# Substitutions in a nanobody against ferredoxin

The target is a ferredoxin from Pseudomonadota.

Target sequence: MSSYYQHHVFFCLNQREAGENCCANYNAKAMQEYAKKRCKELGIAGGEGRVRINKAGCLNRCELGPVLVVYPEAIWYTFVDEHDIDEIIDSHLLKGKPVERLMVDR

Starting nanobody, numbered sequentially rather than by an antibody scheme: QWQLVESGGGLVQAGGSLRLSCTASGFLKNVLFEGWYRQTAGNEREWVAFIISGGNLDYADSVEGRFTISRDNAKNTVYLQMNSLKPEDTAVYYCAAAVIEAETQAGDEYWGQGTPVTVSS

The two are predicted to dock like this:
Amino acid sequence: MSSYYQHHVFFCLNQREAGENCCANYNAKAMQEYAKKRCKELGIAGGEGRVRINKAGCLNRCELGPVLVVYPEAIWYTFVDEHDIDEIIDSHLLKGKPVERLMVDR
Amino acid sequence: QWQLVESGGGLVQAGGSLRLSCTASGFLKNVLFEGWYRQTAGNEREWVAFIISGGNLDYADSVEGRFTISRDNAKNTVYLQMNSLKPEDTAVYYCAAAVIEAETQAGDEYWGQGTPVTVSS
Repeated sequence: MSSYYQHHVFFCLNQREAGENCCANYNAKAMQEYAKKRCKELGIAGGEGRVRINKAGCLNRCELGPVLVVYPEAIWYTFVDEHDIDEIIDSHLLKGKPVERLMVDR
Repeated sequence: QWQLVESGGGLVQAGGSLRLSCTASGFLKNVLFEGWYRQTAGNEREWVAFIISGGNLDYADSVEGRFTISRDNAKNTVYLQMNSLKPEDTAVYYCAAAVIEAETQAGDEYWGQGTPVTVSS
């Protein structure tokens, strides 16, 4: 496994067609911006072996609510607020321990 | 079996331009990101320019405004247009693509062999 970043996070920010369910309906943009800011404040953003937070379009899982994926681990999370994002950062991104309560699908 | 092939590297004077190409030997499914890393001698590889699933573009600060990434789907080729080149851009440029399969929960990253770019002052 040869990933440049130790943890590369992609938030689904898929924009909806009118009436369709999409990740943007769940304030995903604000949560992506929050996660990026927190990682910068913690000094883990950037560089090889560190963390990067990106925006992505459709990741083909929008029906599961707001999702993000952590690469290369391929662990998918849902979230509702900044507390959830903080737990992902503190446990998974900083300590390498996935947050089981937020995982979507096996 | 699955291959990425870079081309377009070479020697260019500072202020000049080059266009790199990366062609895949088939269609990757479930692409998360694709684009270029680069590596200067004695240093770690650097994230340069990538197309993220859904079309968002991501550039390193050092190249933003000078480099442009784009894709030709019919040719299965990703391009990196490098303008206003500086000696600091001298590196081996590696094409890469990452895939992720939700059902297997596995991610794979594919790399090309690299194409050298030298920018002389």

Every structure here is a prediction, and every statement about binding is inferred from those predictions, with nothing measured.

## Variant 1: L32->Y/N56->F/D108->F/E109->R

Problem: The starting nanobody is our template, and it has no reliable placement on the target, so its contacts are unknown. What happens if aromatic rings replace L32 in CDR1, N56 in CDR2 and D108 in CDR3, while the neighbouring E109 becomes arginine?

Solution: Predicted binding is weaker, and the template stays. The variant has no reliable placement either, so contacts cannot explain the loss.

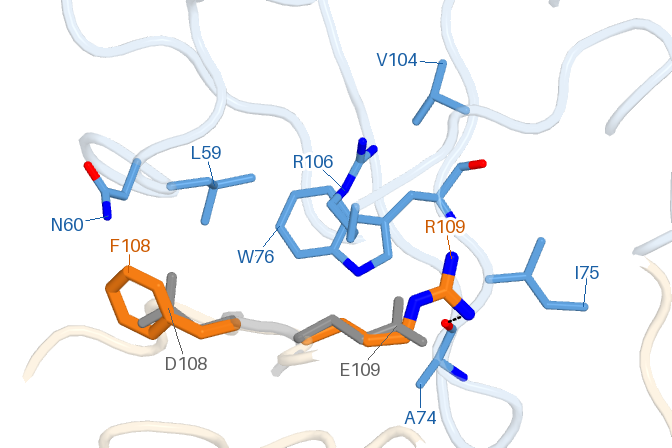
E109->R/D108->F near target L59, N60 and W76, with the old binder laid onto the new pose, old side chains in gray, new ones in orange and target residues in blue. Each close-up shows one of several predicted models, with close polar atoms joined by dashes; the discussion ignores those that don't recur across predictions.

## Variant 2: D58->H/A102->Y

Problem: Binder D58 in CDR2 and A102 in CDR3 have no known partners. Does it help to trade the acid for histidine and the methyl group for a phenol ring?

Solution: The pair comes out behind in the prediction and is dropped. Where the nanobody sits remains uncertain, and neither substitution can be singled out.

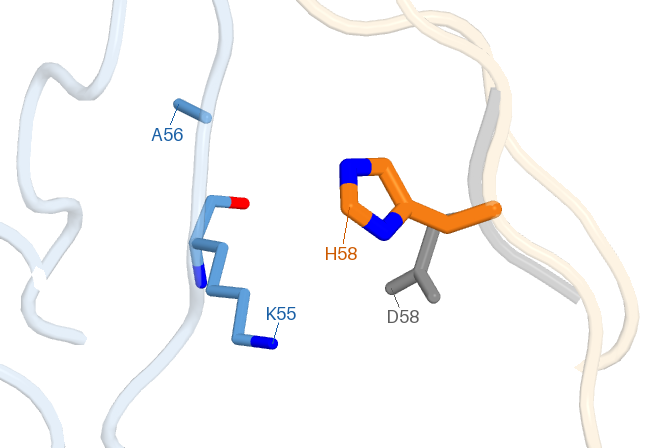
D58->H near target K55 and A56, with the old binder laid onto the new pose.

## Variant 3: G54->Y/N56->V/D58->L/E109->H

Problem: On the same unplaced template, CDR2 becomes more hydrophobic at G54, N56 and D58, and CDR3 exchanges E109 for histidine. How does a greasier, less acidic surface fare?

Solution: Computed binding goes down, and no dependable pose emerges. Hydrophobic side chains generally pay off when they meet a matching surface, which these may not find.

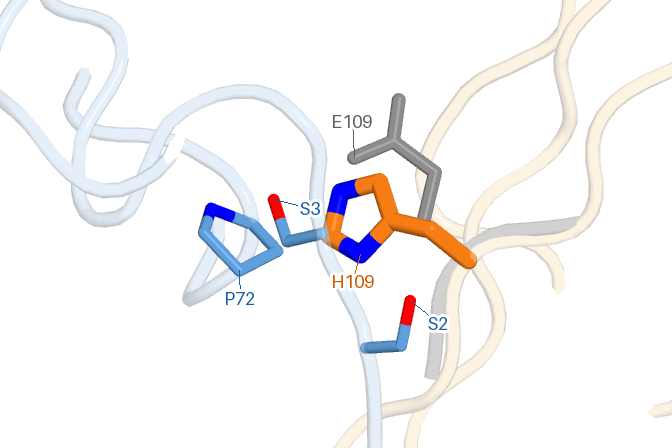
E109->H near target S2, S3 and P72, with the old binder laid onto the new pose.

## Variant 4: D58->Y/A102->L

Problem: Consider binder D58 and A102 again, still without assigned contacts. What if the ring goes into CDR2 and a leucine into CDR3?

Solution: This is a predicted loss, so the template stands. Variants 2, 3 and 4 all remove D58, which hints that the acid is useful, but each has other changes and none has a trustworthy interface.

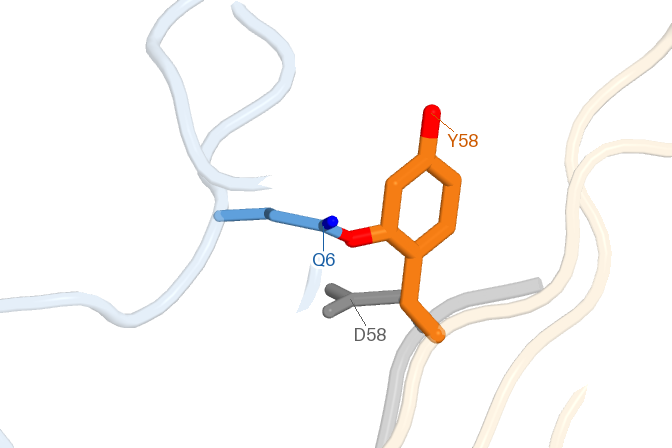
D58->Y near target Q6, with the old binder laid onto the new pose.

## Variant 5: A102->M/Q105->D

Problem: Both substitutions fall in CDR3, whose position on the target is undefined. What do a flexible methionine at 102 and a negative charge at 105 do?

Solution: Predicted affinity is lower, and neither is kept. The complex is too uncertain to offer a structural reason.

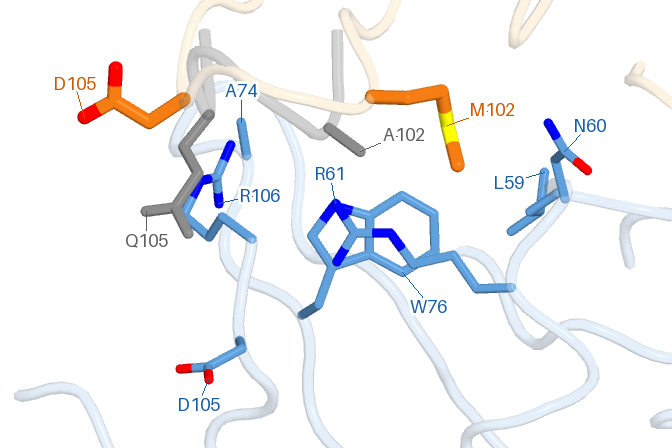
A102->M/Q105->D with target residues including N60, R61 and W76.

## Variant 6: I52->Y/E109->T

Problem: Binder I52 in CDR2 becomes aromatic, and E109 in CDR3 becomes short and neutral. With no established contacts for either, which way does the prediction move?

Solution: Computed binding falls below the template's. The nanobody remains unplaced, so the cost could lie in the added bulk, the missing charge or both.

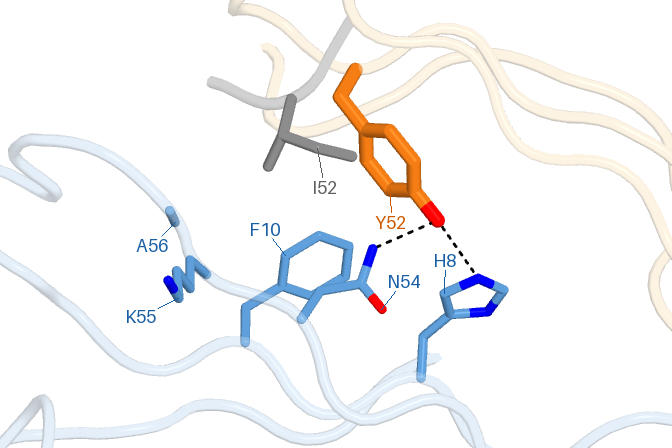
I52->Y with target H8, F10, N54, K55 and A56.

## Variant 7: L32->W/N56->Q

Problem: Tryptophan enlarges binder L32 in CDR1, and glutamine lengthens N56 in CDR2 by one carbon. Does extra reach help two residues with no identified partners?

Solution: The template keeps its place, since the variant's predicted binding is weaker. No convincing pose appears to tell us why.

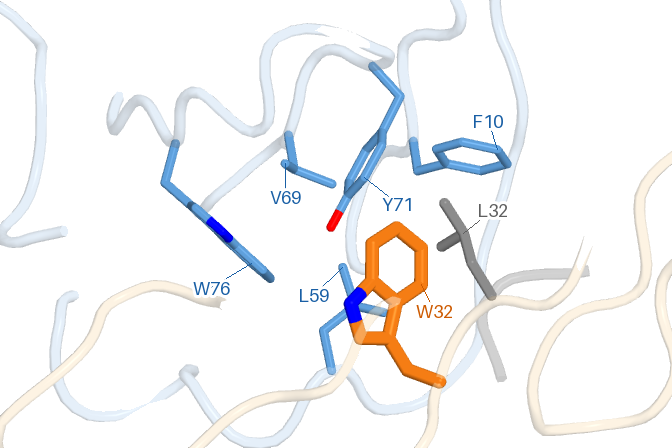
L32->W with target F10, L59, V69, Y71 and W76.

## Variant 8: L32->W/A98->I

Problem: The same CDR1 tryptophan now comes with isoleucine in place of A98, near the start of CDR3. Neither old residue has known contacts; what does this pairing bring?

Solution: It brings a predicted loss, with the placement still unresolved. Every variant with a ring at binder position 32 falls behind, although none tests that ring alone.

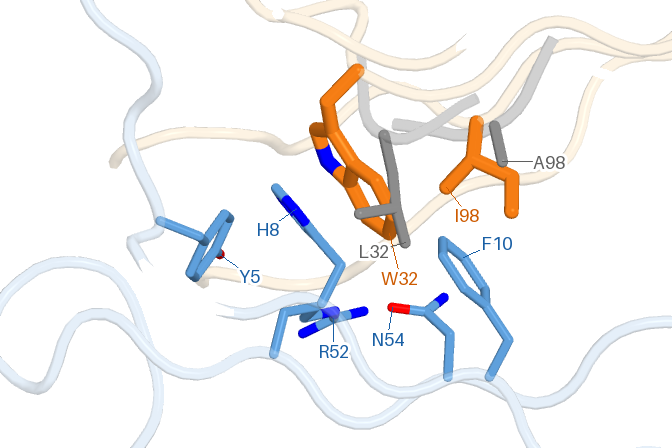
L32->W/A98->I near target Y5, H8 and F10, with the old binder laid onto the new pose.

## Variant 9: N56->D/Q105->G/G107->L/D108->G

Problem: The template is still the unplaced starting sequence. CDR2 takes an acid at 56, while CDR3 loses its side chains at 105 and 108 and acquires one at 107. What follows from this rearrangement?

Solution: The predicted gain is large, and this variant becomes the template. The nanobody now has a well-defined pose. Binder L107 rests against target Y71 and A74, the backbone of G105 hydrogen-bonds to target W76, and D56 lies against target K55. Binder G108 has no consistent partner.

The glycines plausibly let CDR3 bend so that its backbone reaches the tryptophan and its leucine covers a hydrophobic patch on the target's strands. This comparison alone cannot divide the credit among the four substitutions.

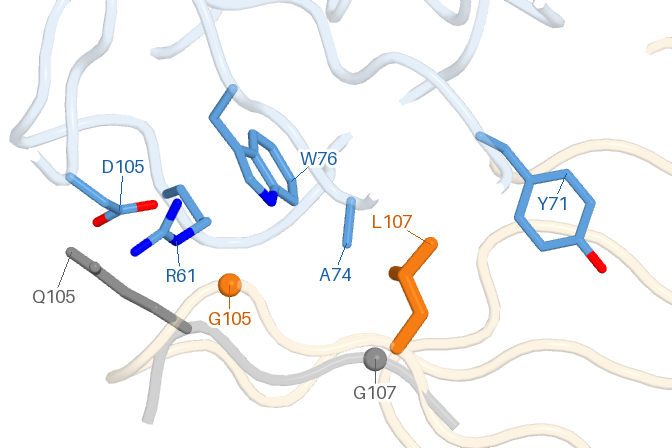
Q105->G/G107->L near target Y71, A74 and W76, with the old binder laid onto the new pose.

## Variant 10: F33->Y/E109->Y

Problem: In the new template, F33 in CDR1 sits against target F10 and Y71. Binder E109 contacts target M1 and Y71 and hydrogen-bonds to the latter. What if both become tyrosine?

Solution: Predicted affinity is lower, and the template is retained. Binder Y33 keeps target F10 but leaves Y71, while Y109 only grazes M1. Binder L32 and G105 pick up Y71, but other contacts with target C58, N60 and V69 disappear. The original phenylalanine and glutamate probably fit around Y71 better.

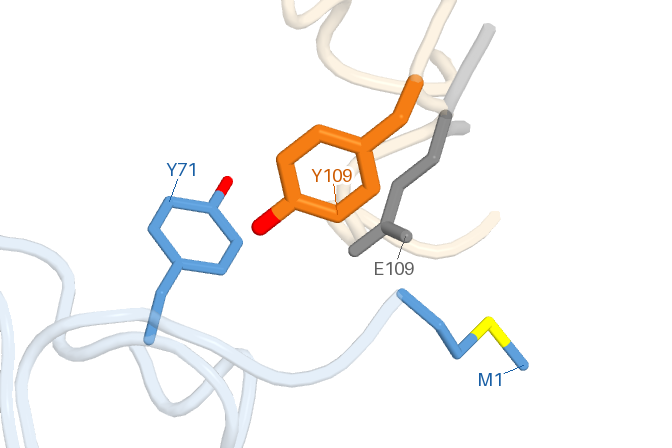
E109->Y with target M1 and Y71.

## Variant 11: Y59->W/E109->L

Problem: Binder Y59 in CDR2 only brushes target R52, whereas E109 touches target M1 and hydrogen-bonds to Y71. How do a larger ring at 59 and a nonpolar side chain at 109 compare?

Solution: They come out far behind in the prediction. Binder W59 still just brushes R52, and L109 keeps only M1. The pose shifts, and binder F33 loses target Y71 as L32 gains it. Leucine's side chain cannot accept a hydrogen bond, a likely cost, though the tryptophan may contribute.

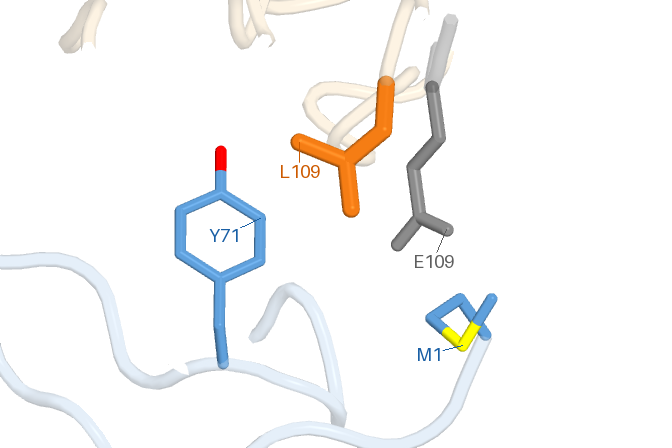
E109->L with target M1 and Y71.

## Variant 12: F33->W/I100->L/E103->W/L107->K

Problem: Binder F33 meets target F10 and Y71. In CDR3, I100 lies against target L59 and W76, E103 skims R61, and L107 covers Y71 and A74. What do two tryptophans, an isomer swap and a lysine do here?

Solution: Computed binding goes down sharply, and the defined pose is lost. Lysine puts a charge at a hydrophobic contact, and tryptophan may overfill position 33. Either could be responsible, so we learn little about the subtler I100->L.

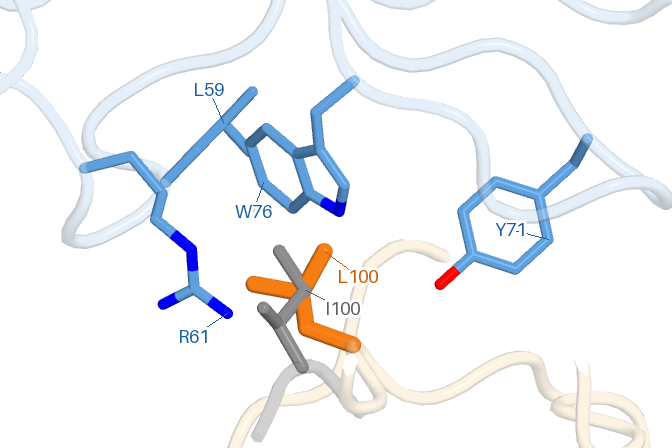
I100->L with target L59, R61, Y71 and W76.

## Variant 13: N30->K/A102->W

Problem: Binder N30 in CDR1 hydrogen-bonds to target N60. Binder A102 touches that same residue and bonds through its backbone to target R61. How does this target loop respond to longer side chains?

Solution: The result is a large predicted loss. Binder K30 reaches target L59 and the C58 backbone instead, while binder S53 loses its own bond to C58. W102 hardly meets N60 or R61. New contacts elsewhere, including a salt bridge from binder D61 to target R52, do not compensate. The loop seems to suit the compact original pair.

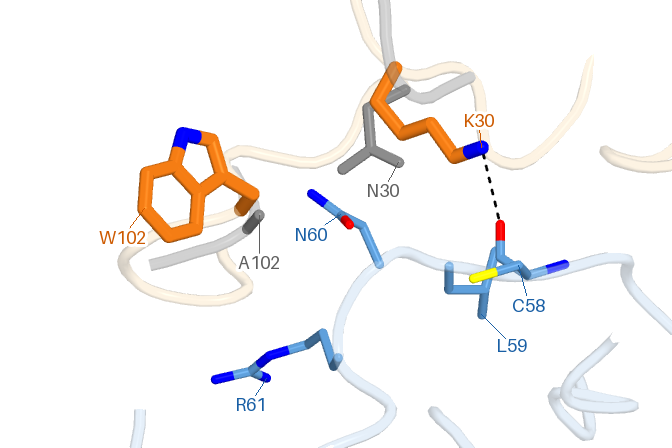
N30->K/A102->W with target C58, L59, N60 and R61.

## Variant 14: S53->D/G55->R/D56->S/A102->E

Problem: In CDR2, S53 hydrogen-bonds to the backbone of target G57 and C58, G55 has no steady partner, and D56 touches target K55. Binder A102 meets target N60 and R61. What does redistributing charge across these positions do?

Solution: Predicted binding is far weaker, with no reliable pose left to inspect. One possible cause is that aspartate at 53 cannot donate a hydrogen bond as serine's hydroxyl can.

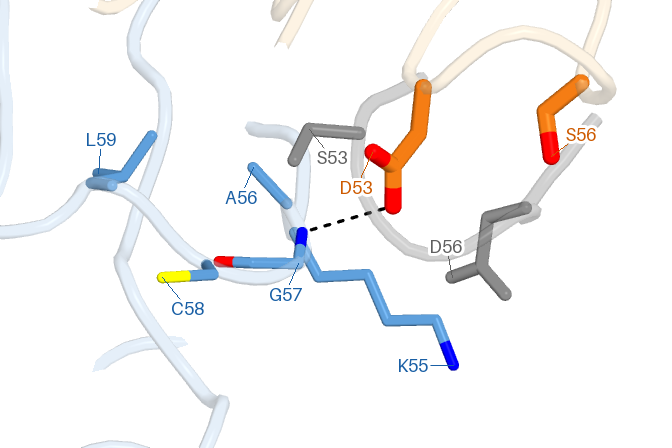
S53->D/D56->S with the target stretch from K55 to L59.

## Variant 15: G54->L/G105->E

Problem: Binder G54 lightly touches target G57, and the backbone of G105 bonds to target W76. What happens when both glycines receive side chains?

Solution: Predicted affinity is much lower, and the placement becomes uncertain. Glycine allows close approaches and backbone angles that other residues resist, so one or both loops may depend on it.

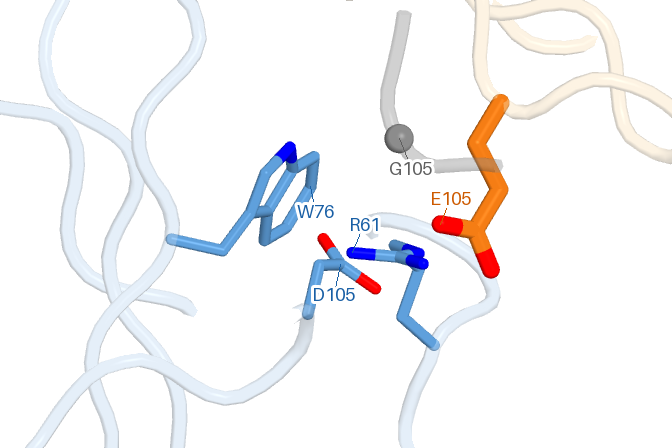
G105->E near target R61, W76 and D105, with the variant laid onto the template's pose.

## Variant 16: F33->N/S53->Y/G54->N/D56->G

Problem: Binder F33 contacts target F10 and Y71, while S53, G54 and D56 run along the target from K55 to C58. What if CDR1 gives up this ring, CDR2 gains one, and a glycine moves from 54 to 56?

Solution: The variant falls far behind in the prediction and has no dependable pose. Asparagine probably cannot replace the aromatic packing at 33, and tyrosine may be too large for serine's place beside the target backbone.

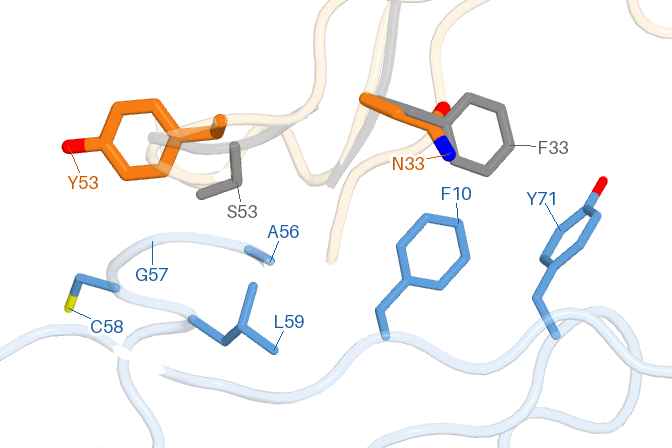
S53->Y/F33->N near target F10, G57, C58 and Y71, with the variant laid onto the template's pose.

## Variant 17: D56->N/L107->I

Problem: The template is still variant 9, with D56 against target K55 and L107 against target Y71 and A74. What comes of restoring the neutral amide at 56 and moving the branch point at 107?

Solution: Predicted binding is stronger, and this variant becomes the template. Binder I107 keeps the same partners, while N56 scarcely reaches K55. Isoleucine branches closer to the backbone and may fit the patch better or steady the loop. The contacts do not reveal the cause, however, and either substitution could supply the gain.

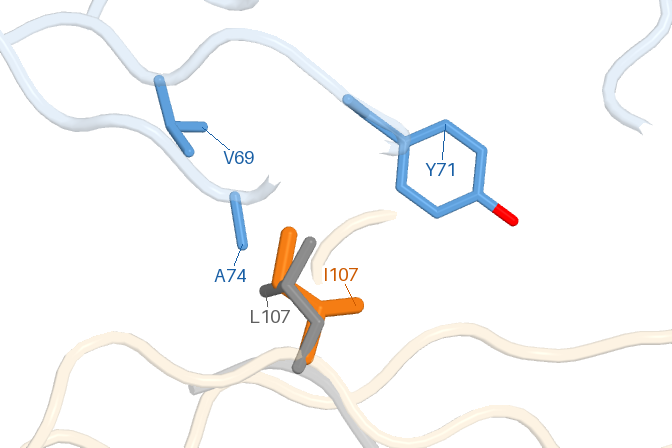
L107->I with target V69, Y71 and A74.

## Variant 18: N56->D/A102->E

Problem: Binder N56 is at the edge of target K55, and the backbone of A102 bonds to target R61. What does placing an acid near each positive residue do?

Solution: Computed binding goes down, and the template stays. Binder D56 does form a salt bridge with K55, and E102 keeps the backbone bond while adding contact with target N60. Elsewhere, binder D58 loses its hydrogen bond to target N54, and E109 leaves target M1. The salt bridge may not repay those losses and the cost of stripping water from charged groups.

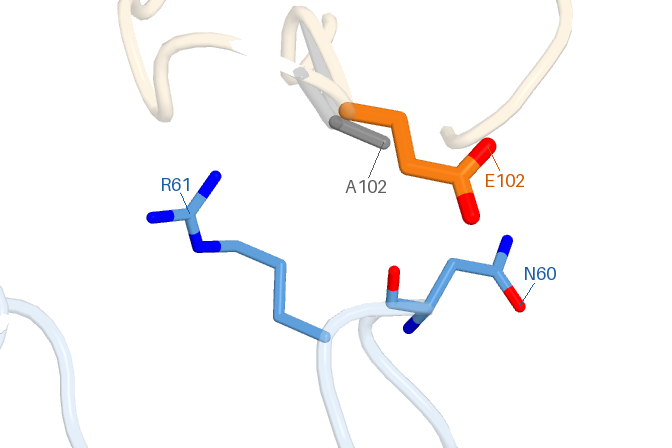
A102->E with target N60 and R61.

## What this ferredoxin wants from a binder

The best design overall is variant 17: QWQLVESGGGLVQAGGSLRLSCTASGFLKNVLFEGWYRQTAGNEREWVAFIISGGNLDYADSVEGRFTISRDNAKNTVYLQMNSLKPEDTAVYYCAAAVIEAETGAIGEYWGQGTPVTVSS

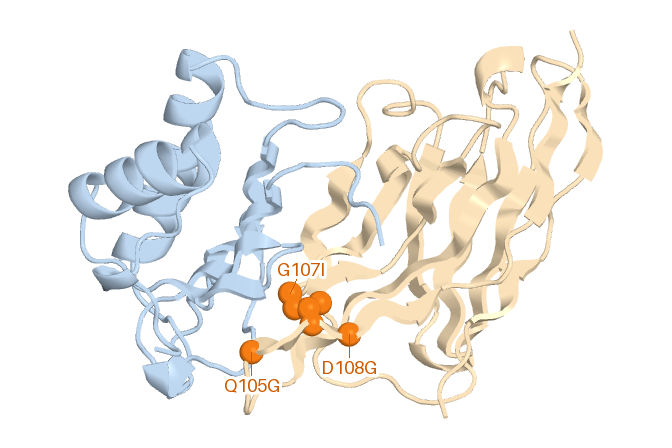
The whole final complex, with the target in pale blue, the binder in pale orange and side chains that differ from the start as orange spheres.

This design has a confidently modelled interface and far stronger predicted binding than the start. Because position 56 returns to asparagine, the whole difference is Q105->G/G107->I/D108->G in CDR3.

The predictions favor hydrophobic side chains over the target's strands: binder F33 on target F10 and Y71, L32 and I52 on F10, I107 on Y71 and A74, and I100 on W76 and the nearby loop residue L59. They favor glycines flanking I107, with the G105 backbone bonded to target W76.

Around that core, the favored design uses compact residues against the target loop from G57 to R61, where binder N30, S53 and A102 make hydrogen bonds. Its acids have specific partners: binder E109 bonds to target Y71, and binder D58 to target R52 and N54. The framework contributes too, with W47 on target Y4, Y5 and H8 and W111 on target M1, though no variant tests these.

Since every variant combines substitutions, the cautions apply to combinations. The predictions disfavor those that replace binder F33 or E109, put charge at 107, fill in G54 and G105, or enlarge the residues facing the target loop. They also give no automatic reward for an extra salt bridge, favoring designs that keep the existing packing and hydrogen bonds intact.